Recognition of an acidic helical surface on acyl carrier protein

Acyl carrier protein posed a problem of mixed chemistry: a few exposed hydrophobic side chains lay among many carboxylates. Any partner covering the nonpolar patch would also approach these charges, which are costly to strip of water.

Target sequence: MTDDVLLNKTDDALEKNVLERVKSMVSKQLTADPSQVVLNARFIEDLGADSLDTVELVMAFEEEFSLDISEEAANKIMTVGDAVKFITHELQNKK

Starting minibinder, 63 residues: PSRREQIEEAIKNPHVFKFVRESYKELKKLMGGYSKLETKEIMWKILALLWEEPEFVRLRRMQ

Predicted structure:
């Protein structure tokens, strides 16, 4: 048995953990049914967010994951999947 | 378009977004005893009052 399989499963586990936490935060902030909070769901168009909701979500992501999210990066986070990918990538770059 | 709609569009500008994020963070500290909904509605009112202020006009026009 090699450790290569465990490393791949660790990457998947991180992404799943991020997804679970993002879904919880988004559902609470937007009062959205968790079943609506899927990867391709758009915060504004699909989940009923207004622009202040999106600002607050970015602040909440920063706090939850201990990240800095630039204004430029925040403007590119339009879907749940965008958030999960960005956060996962940033966490993989942290020690 | 309504003032709220105008502000929604303006927030897409990164300079406006930065101002709103910083201001909203401070407002939330001051509003510790209020609900999230109340705080958000107050922030909308603040942004509407700021709409024609020279510094906010300057931010809206920056690229």
């Amino acid at each position: 048995m090699t450790d290569d399989v465990l490393l791949n499963k660790t990457d998947d586990a991180l992404e799943k953990n991020v997804l679970e936490r993002v879904k919880s935060m988004v559902s609470k902030q937007l009062t959205a049914d968790p079943s609506q909070v899927v990867l391709n769901a758009r915060f504004i168009e699909d989940l009923g967010a207004d622009s202040l909701d999106t600002v607050e979500l970015v602040m909440a992501f920063e706090e939850e994951f201990s990240l800095d999210i630039s204004e430029e990066a925040a403007n590119k986070i339009m879907t749940v999947g965008d958030a999960v990918k960005f956060i996962t990538h940033e966490l993989q770059n942290k020690k | 378009p309504s003032r709220r709609e105008q502000i929604e569009e303006a927030i897409k500008n990164p300079h406006v977004f930065k101002f709103v994020r910083e201001s909203y963070k401070e407002l939330k500290k001051l509003m510790g005893g209020y609900s999230k909904l109340e705080t958000k509605e107050i922030m909308w009112k603040i942004l509407a009052l700021l709409w024609e202020e020279p510094e906010f006009v300057r931010l809206r026009r920056m690229q």

All structures and binding effects described here were computed predictions, not measurements.

The patch consisted of target residues L52, V55 and M59, bordered by D50, D53, E56, E62 and E71. At the start, the binder's first helix met target S51 through E8 and I11. Its second helix laid F17, R21, Y24 and K25 along target V55 and M59, and its third gathered K40, M43 and W44 around target L52. Each design was made from, and compared with, the best so far, called the parent.

(1) Mutating E to K at position 8 and L to Y at position 47 gave a design that ranked far worse. Lysine removed a like-charge approach to target D50, but gave up the glutamate's hydrogen bonds to target S51. Binder Y47 settled against target L52 while M43 lost its contact there. Either mutation could have been responsible.

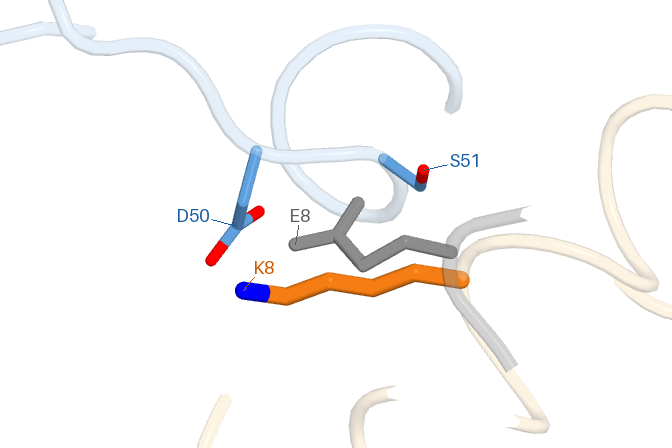
E to K at position 8, with the old side chain gray, the new one orange, and target D50 and S51 blue. Only one of the repeated predictions is pictured each time, with dashes for its possible hydrogen bonds; the text follows the consensus of the predictions, so the two can differ.

(2) K to R at position 25, together with K to Y at position 36, was predicted to boost binding. In the second helix, R25 kept the contact with target M59 and added a salt bridge to E62. In the third, K36 had only grazed the target, whereas tyrosine hydrogen-bonded to its Q29 and D53 and lay against Q29 and E56. Both mutations plausibly contributed, and this design became the parent.

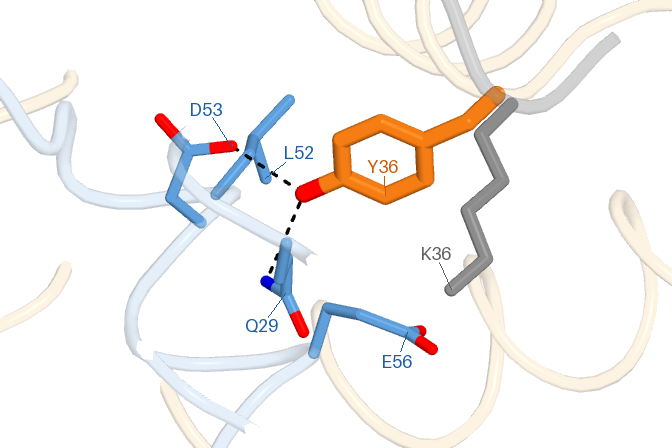
K to Y at position 36, beside target Q29, L52, D53 and E56.

(3) With F to I at position 17 and K to W at position 40, the modelled interaction became much weaker. Binder K40 had formed salt bridges to target D50 and D53. Tryptophan could not replace them and, in a shifted pose, lay against target V55, E56 and M59. Isoleucine also lost the phenylalanine's contact with target A74, although the missing charge seemed the likelier cause.

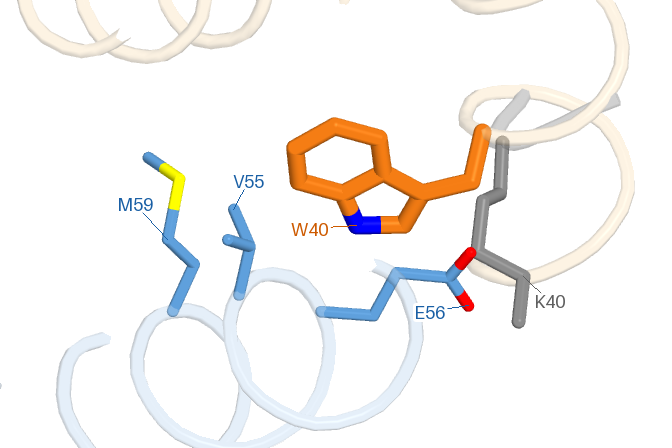
K to W at position 40 near target V55, E56 and M59, with the old binder laid onto the new pose.

(4) K to L at position 18 and R to D at position 21 were together expected to hurt greatly. Leucine preserved the contact with target E71. Aspartate, however, lost the arginine's salt bridges to target E62 and E71 and its hydrogen bond to the I69 backbone. It also brought negative charge toward an acidic surface, which may have mattered more than the lost bonds.

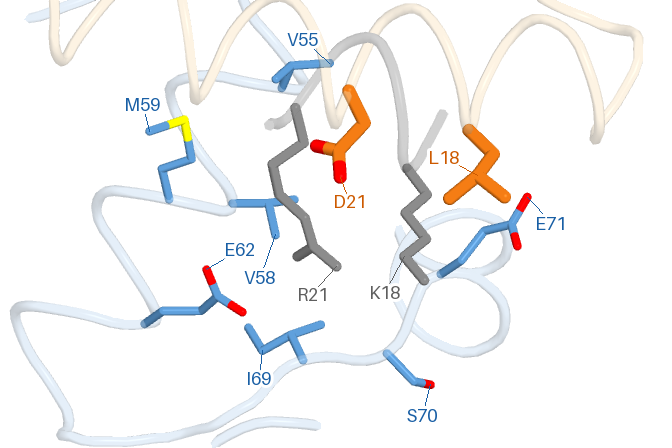
R to D at position 21 and K to L at position 18, with target V55, E62, I69 and E71.

(5) A single mutation, Y to F at position 36, ranked worse. The ring still rested on target E56, but the hydrogen bonds to Q29 and D53 disappeared, as did the packing against Q29. Since only a hydroxyl had been removed, the tyrosine's value appeared to lie partly in its polar tip.

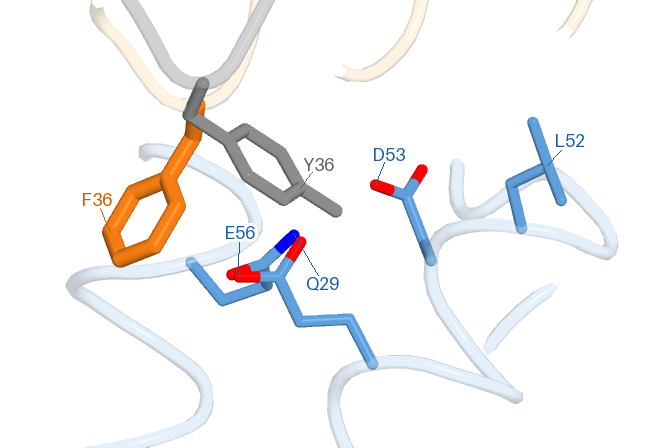
Y to F at position 36, among target Q29, L52, D53 and E56.

(6) Combining R to F at position 25 with K to M at position 28 was predicted to diminish binding sharply. In the parent, these second-helix residues had formed salt bridges to target E62 and E56, respectively, which neither replacement could do. The new complex could not be placed reliably, so the lost charge remained only a possible explanation.

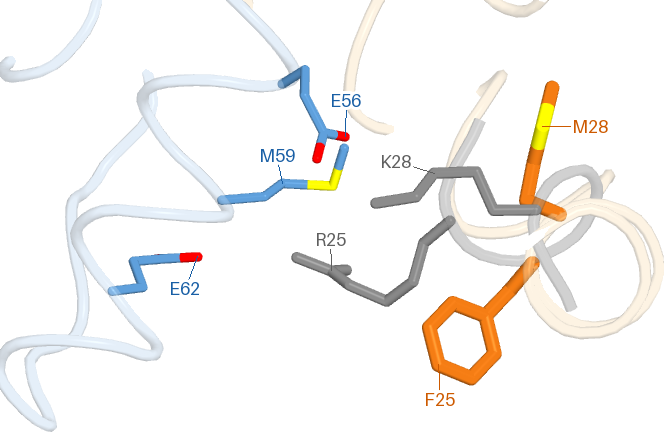
K to M at position 28 and R to F at position 25, laid onto the parent's pose beside target E56, M59 and E62.

(7) The design carrying R to V at position 21 and W to H at position 44 ranked far below the parent. Valine touched target V55 and E71 but made none of the arginine's polar bonds. In the third helix, histidine stayed against target L52 while losing the tryptophan's hydrogen bond and packing with D50. The costs of the two mutations could not be separated.

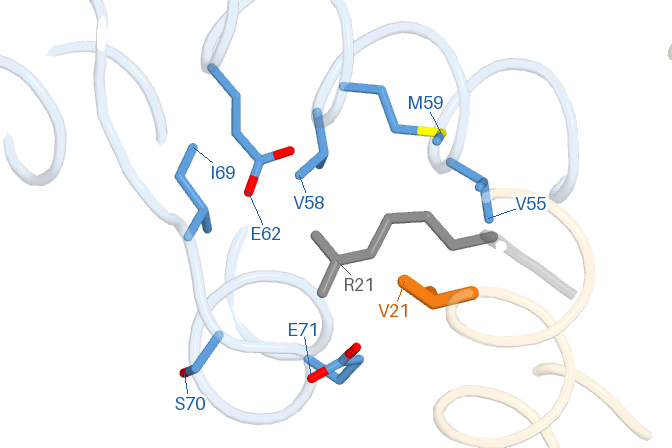
R to V at position 21, facing target V55, M59, E62 and E71.

(8) Y to F at position 24, paired with L to W at position 47, greatly weakened the modelled interaction. Local packing did not explain this: F24 retained target L52 and M59, and W47 gained contact with L52. Elsewhere, binder E8 lost a hydrogen bond to target S51, and K40 its packing against target D50 and D53. As in design 1, a large ring at position 47 may have disturbed its neighbours.

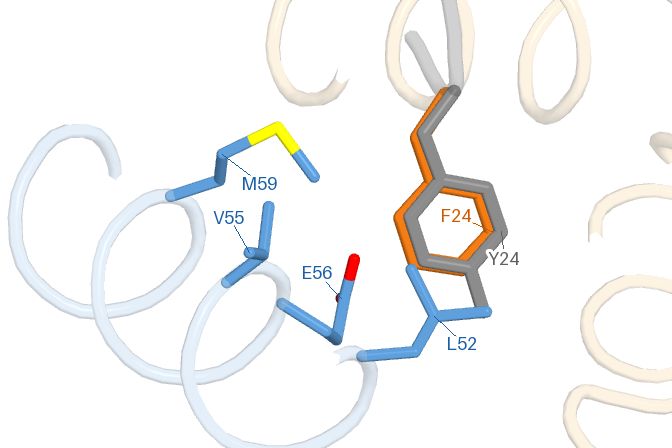
Y to F at position 24, with target L52, V55, E56 and M59.

(9) W to Y at position 44 and V to K at position 57 left the ranking about the same, and neither was kept. Tyrosine reproduced the tryptophan's hydrogen bond to target D50 and its packing against D50 and L52, adding a bond to the L52 backbone. Either ring thus seemed adequate. Binder position 57, in the fourth helix, made no lasting target contact in either form.

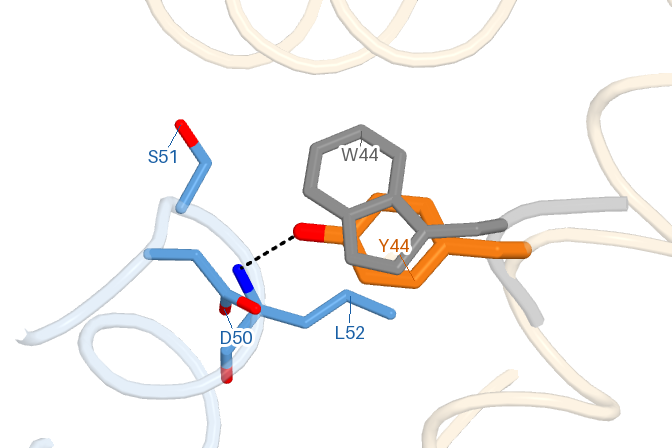
W to Y at position 44, next to target D50, S51 and L52.

(10) A large loss of binding was predicted for R to L at position 25 with K to N at position 40. Both shorter, neutral side chains scarcely reached the target, and their predecessors' salt bridges to its E62, D50 and D53 were gone. Alongside designs 3 and 6, this suggested a need for long cations at one or both positions.

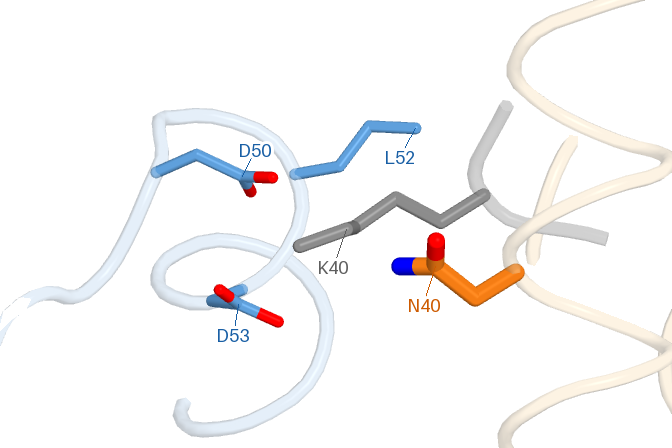
K to N at position 40, with target D50, L52 and D53.

(11) On its own, F to L at position 17 strengthened the modelled interaction and was carried forward. Phenylalanine had touched target V55, E71 and A74, whereas leucine retained only E71. Binder R21, a helical turn away, moved its packing from target M59 to E71. The smaller residue may have eased the local fit, but the contacts gave no clear reason.

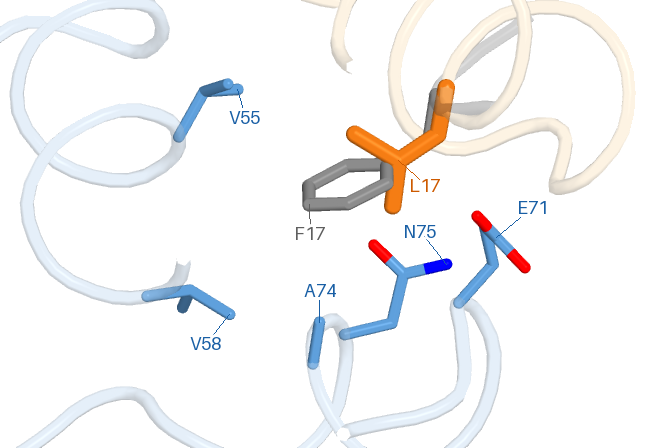
F to L at position 17, near target V55, E71 and A74.

(12) K to A at position 18 and K to R at position 28 together ranked far worse. The contacts did not account for this. Alanine still touched target E71, and arginine kept the salt bridge to target E56 while adding one to E63. An extra ion pair was evidently no guarantee of a better design.

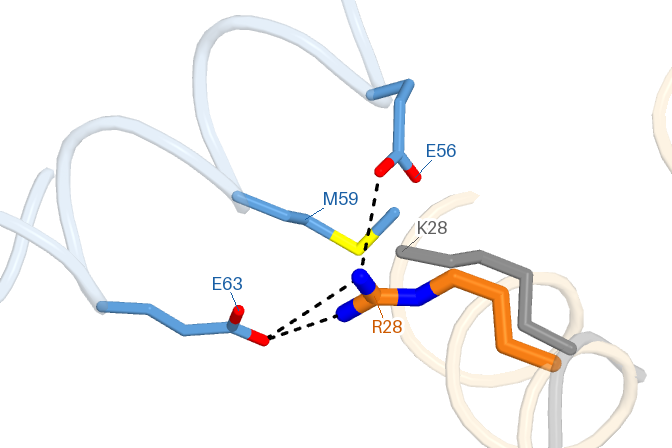
K to R at position 28, beside target E56, M59 and E63.

(13) The pairing of E to S at position 8 with Y to R at position 36 was expected to help, and supplied the next parent. Serine maintained a hydrogen bond to target S51 without holding a negative charge near D50. Arginine formed salt bridges to target D53 and E56 and a hydrogen bond to the Q29 backbone. Binder V20, Y24 and L47 also gained contacts. Both mutations suited an acidic surface, though neither was tested alone.

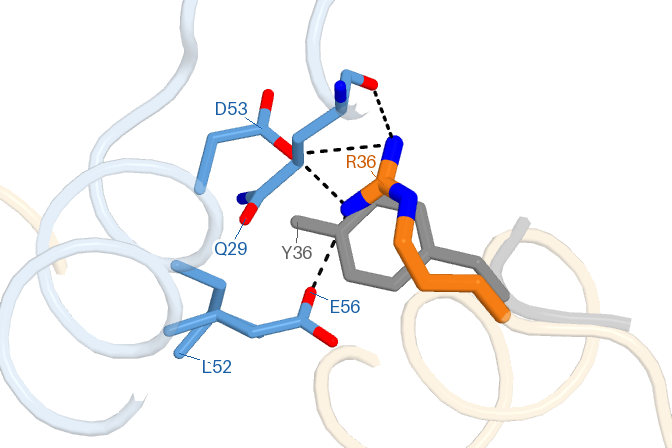
Y to R at position 36, among target Q29, L52, D53 and E56.

(14) Predicted binding fell steeply with L to K at position 17 and R to Y at position 36. Lysine lost the leucine's contact with target E71 and found no steady replacement. Tyrosine lay against target V55, V58 and A74, away from the acids that arginine had engaged, implying an altered pose. Because Y36 had served in earlier parents, K17 probably shared the responsibility.

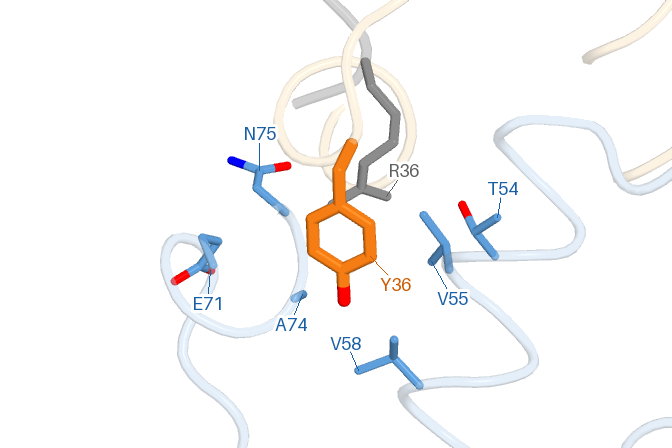
R to Y at position 36 near target V55, V58 and A74, with the old binder laid onto the new pose.

(15) V to I at position 20 and K to E at position 28 made little difference to the ranking, so the parent stood. Isoleucine only brushed target V55, against which valine had packed, and glutamate replaced a salt bridge to target E56 with a like-charge approach. The contacts would have suggested a penalty, so this bridge perhaps contributed little.

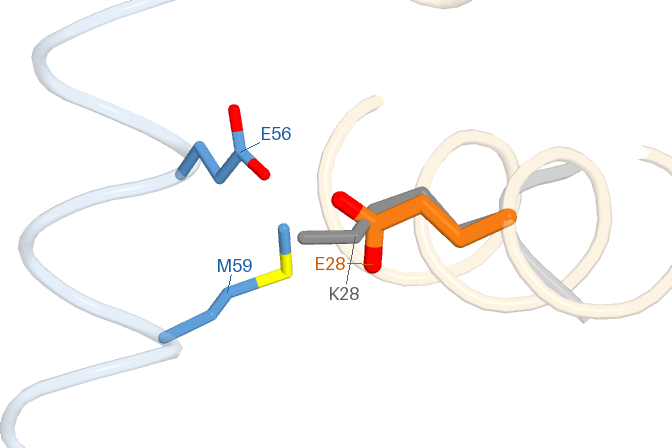
K to E at position 28, with target E56 and M59.

(16) I to L at position 11, combined with W to V at position 44, was predicted to diminish binding. In the first helix, leucine made firmer contact with target S51 and V55. Valine, however, lost the hydrogen bond to target D50 and hardly reached L52, while binder V20 and K40 also lost packing. Removal of the ring was the more plausible cause.

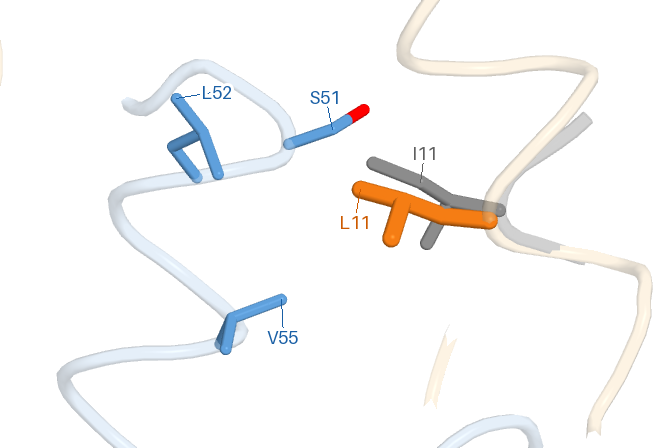
I to L at position 11, facing target S51, L52 and V55.

(17) R to T at position 21 left the modelled interaction essentially unchanged and was not adopted. Threonine gave up the salt bridges to target E62 and E71 and the hydrogen bond to I69, resting instead on V55 and M59. Nonpolar contact may have compensated. Arginine was dispensable in this parent, which cautioned against blaming its loss alone for designs 4 and 7.

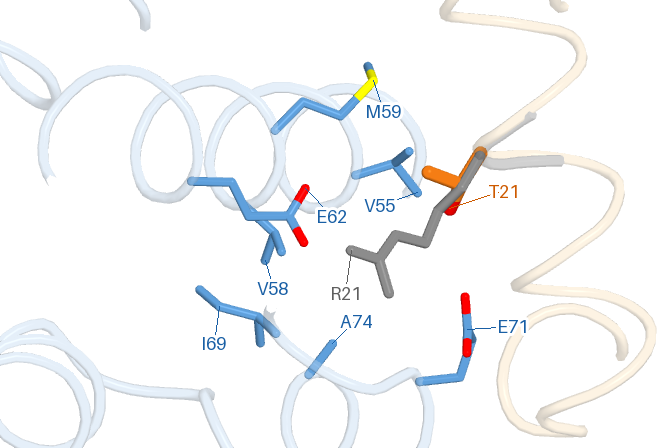
R to T at position 21, with target V55, M59, E62, I69 and E71.

The best overall was design 13, which ranked far better than the start and had a confidently predicted interface. It carried E to S at position 8, F to L at position 17, and K to R at positions 25 and 36.

Final sequence: PSRREQISEAIKNPHVLKFVRESYRELKKLMGGYSRLETKEIMWKILALLWEEPEFVRLRRMQ

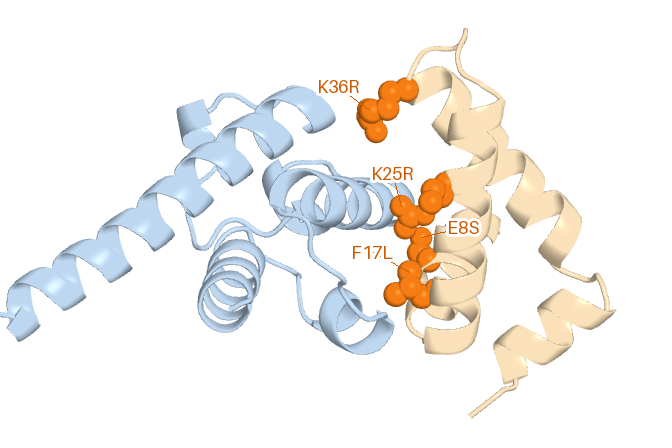
The final complex, with the target pale blue, the binder pale orange and side chains that differ from the start as orange spheres.

The predictions favored a binder that covered the nonpolar patch and reached the surrounding acids with long cations. Binder V20, Y24, M43, W44 and L47 supplied the cover over target L52, V55 and M59. Around it, R25 paired with target E62, R36 with target D53 and E56, and K40 with target D50 and D53. Single mutations supported a polar tip at position 36 and leucine over phenylalanine at position 17. Paired mutations suggested a small, neutral hydrogen-bonding residue at position 8, and tryptophan or tyrosine at position 44 to span target D50 and L52.

Positive charge was not favored everywhere, since position 21 tolerated threonine and position 28 glutamate. The changes to avoid, with the caution that each was tested alongside another, were neutral residues at positions 25 and 40, lysine at 8 or 17, aspartate at 21, loss of the lysine at 18, histidine or valine at 44, and bulky aromatic rings at 47.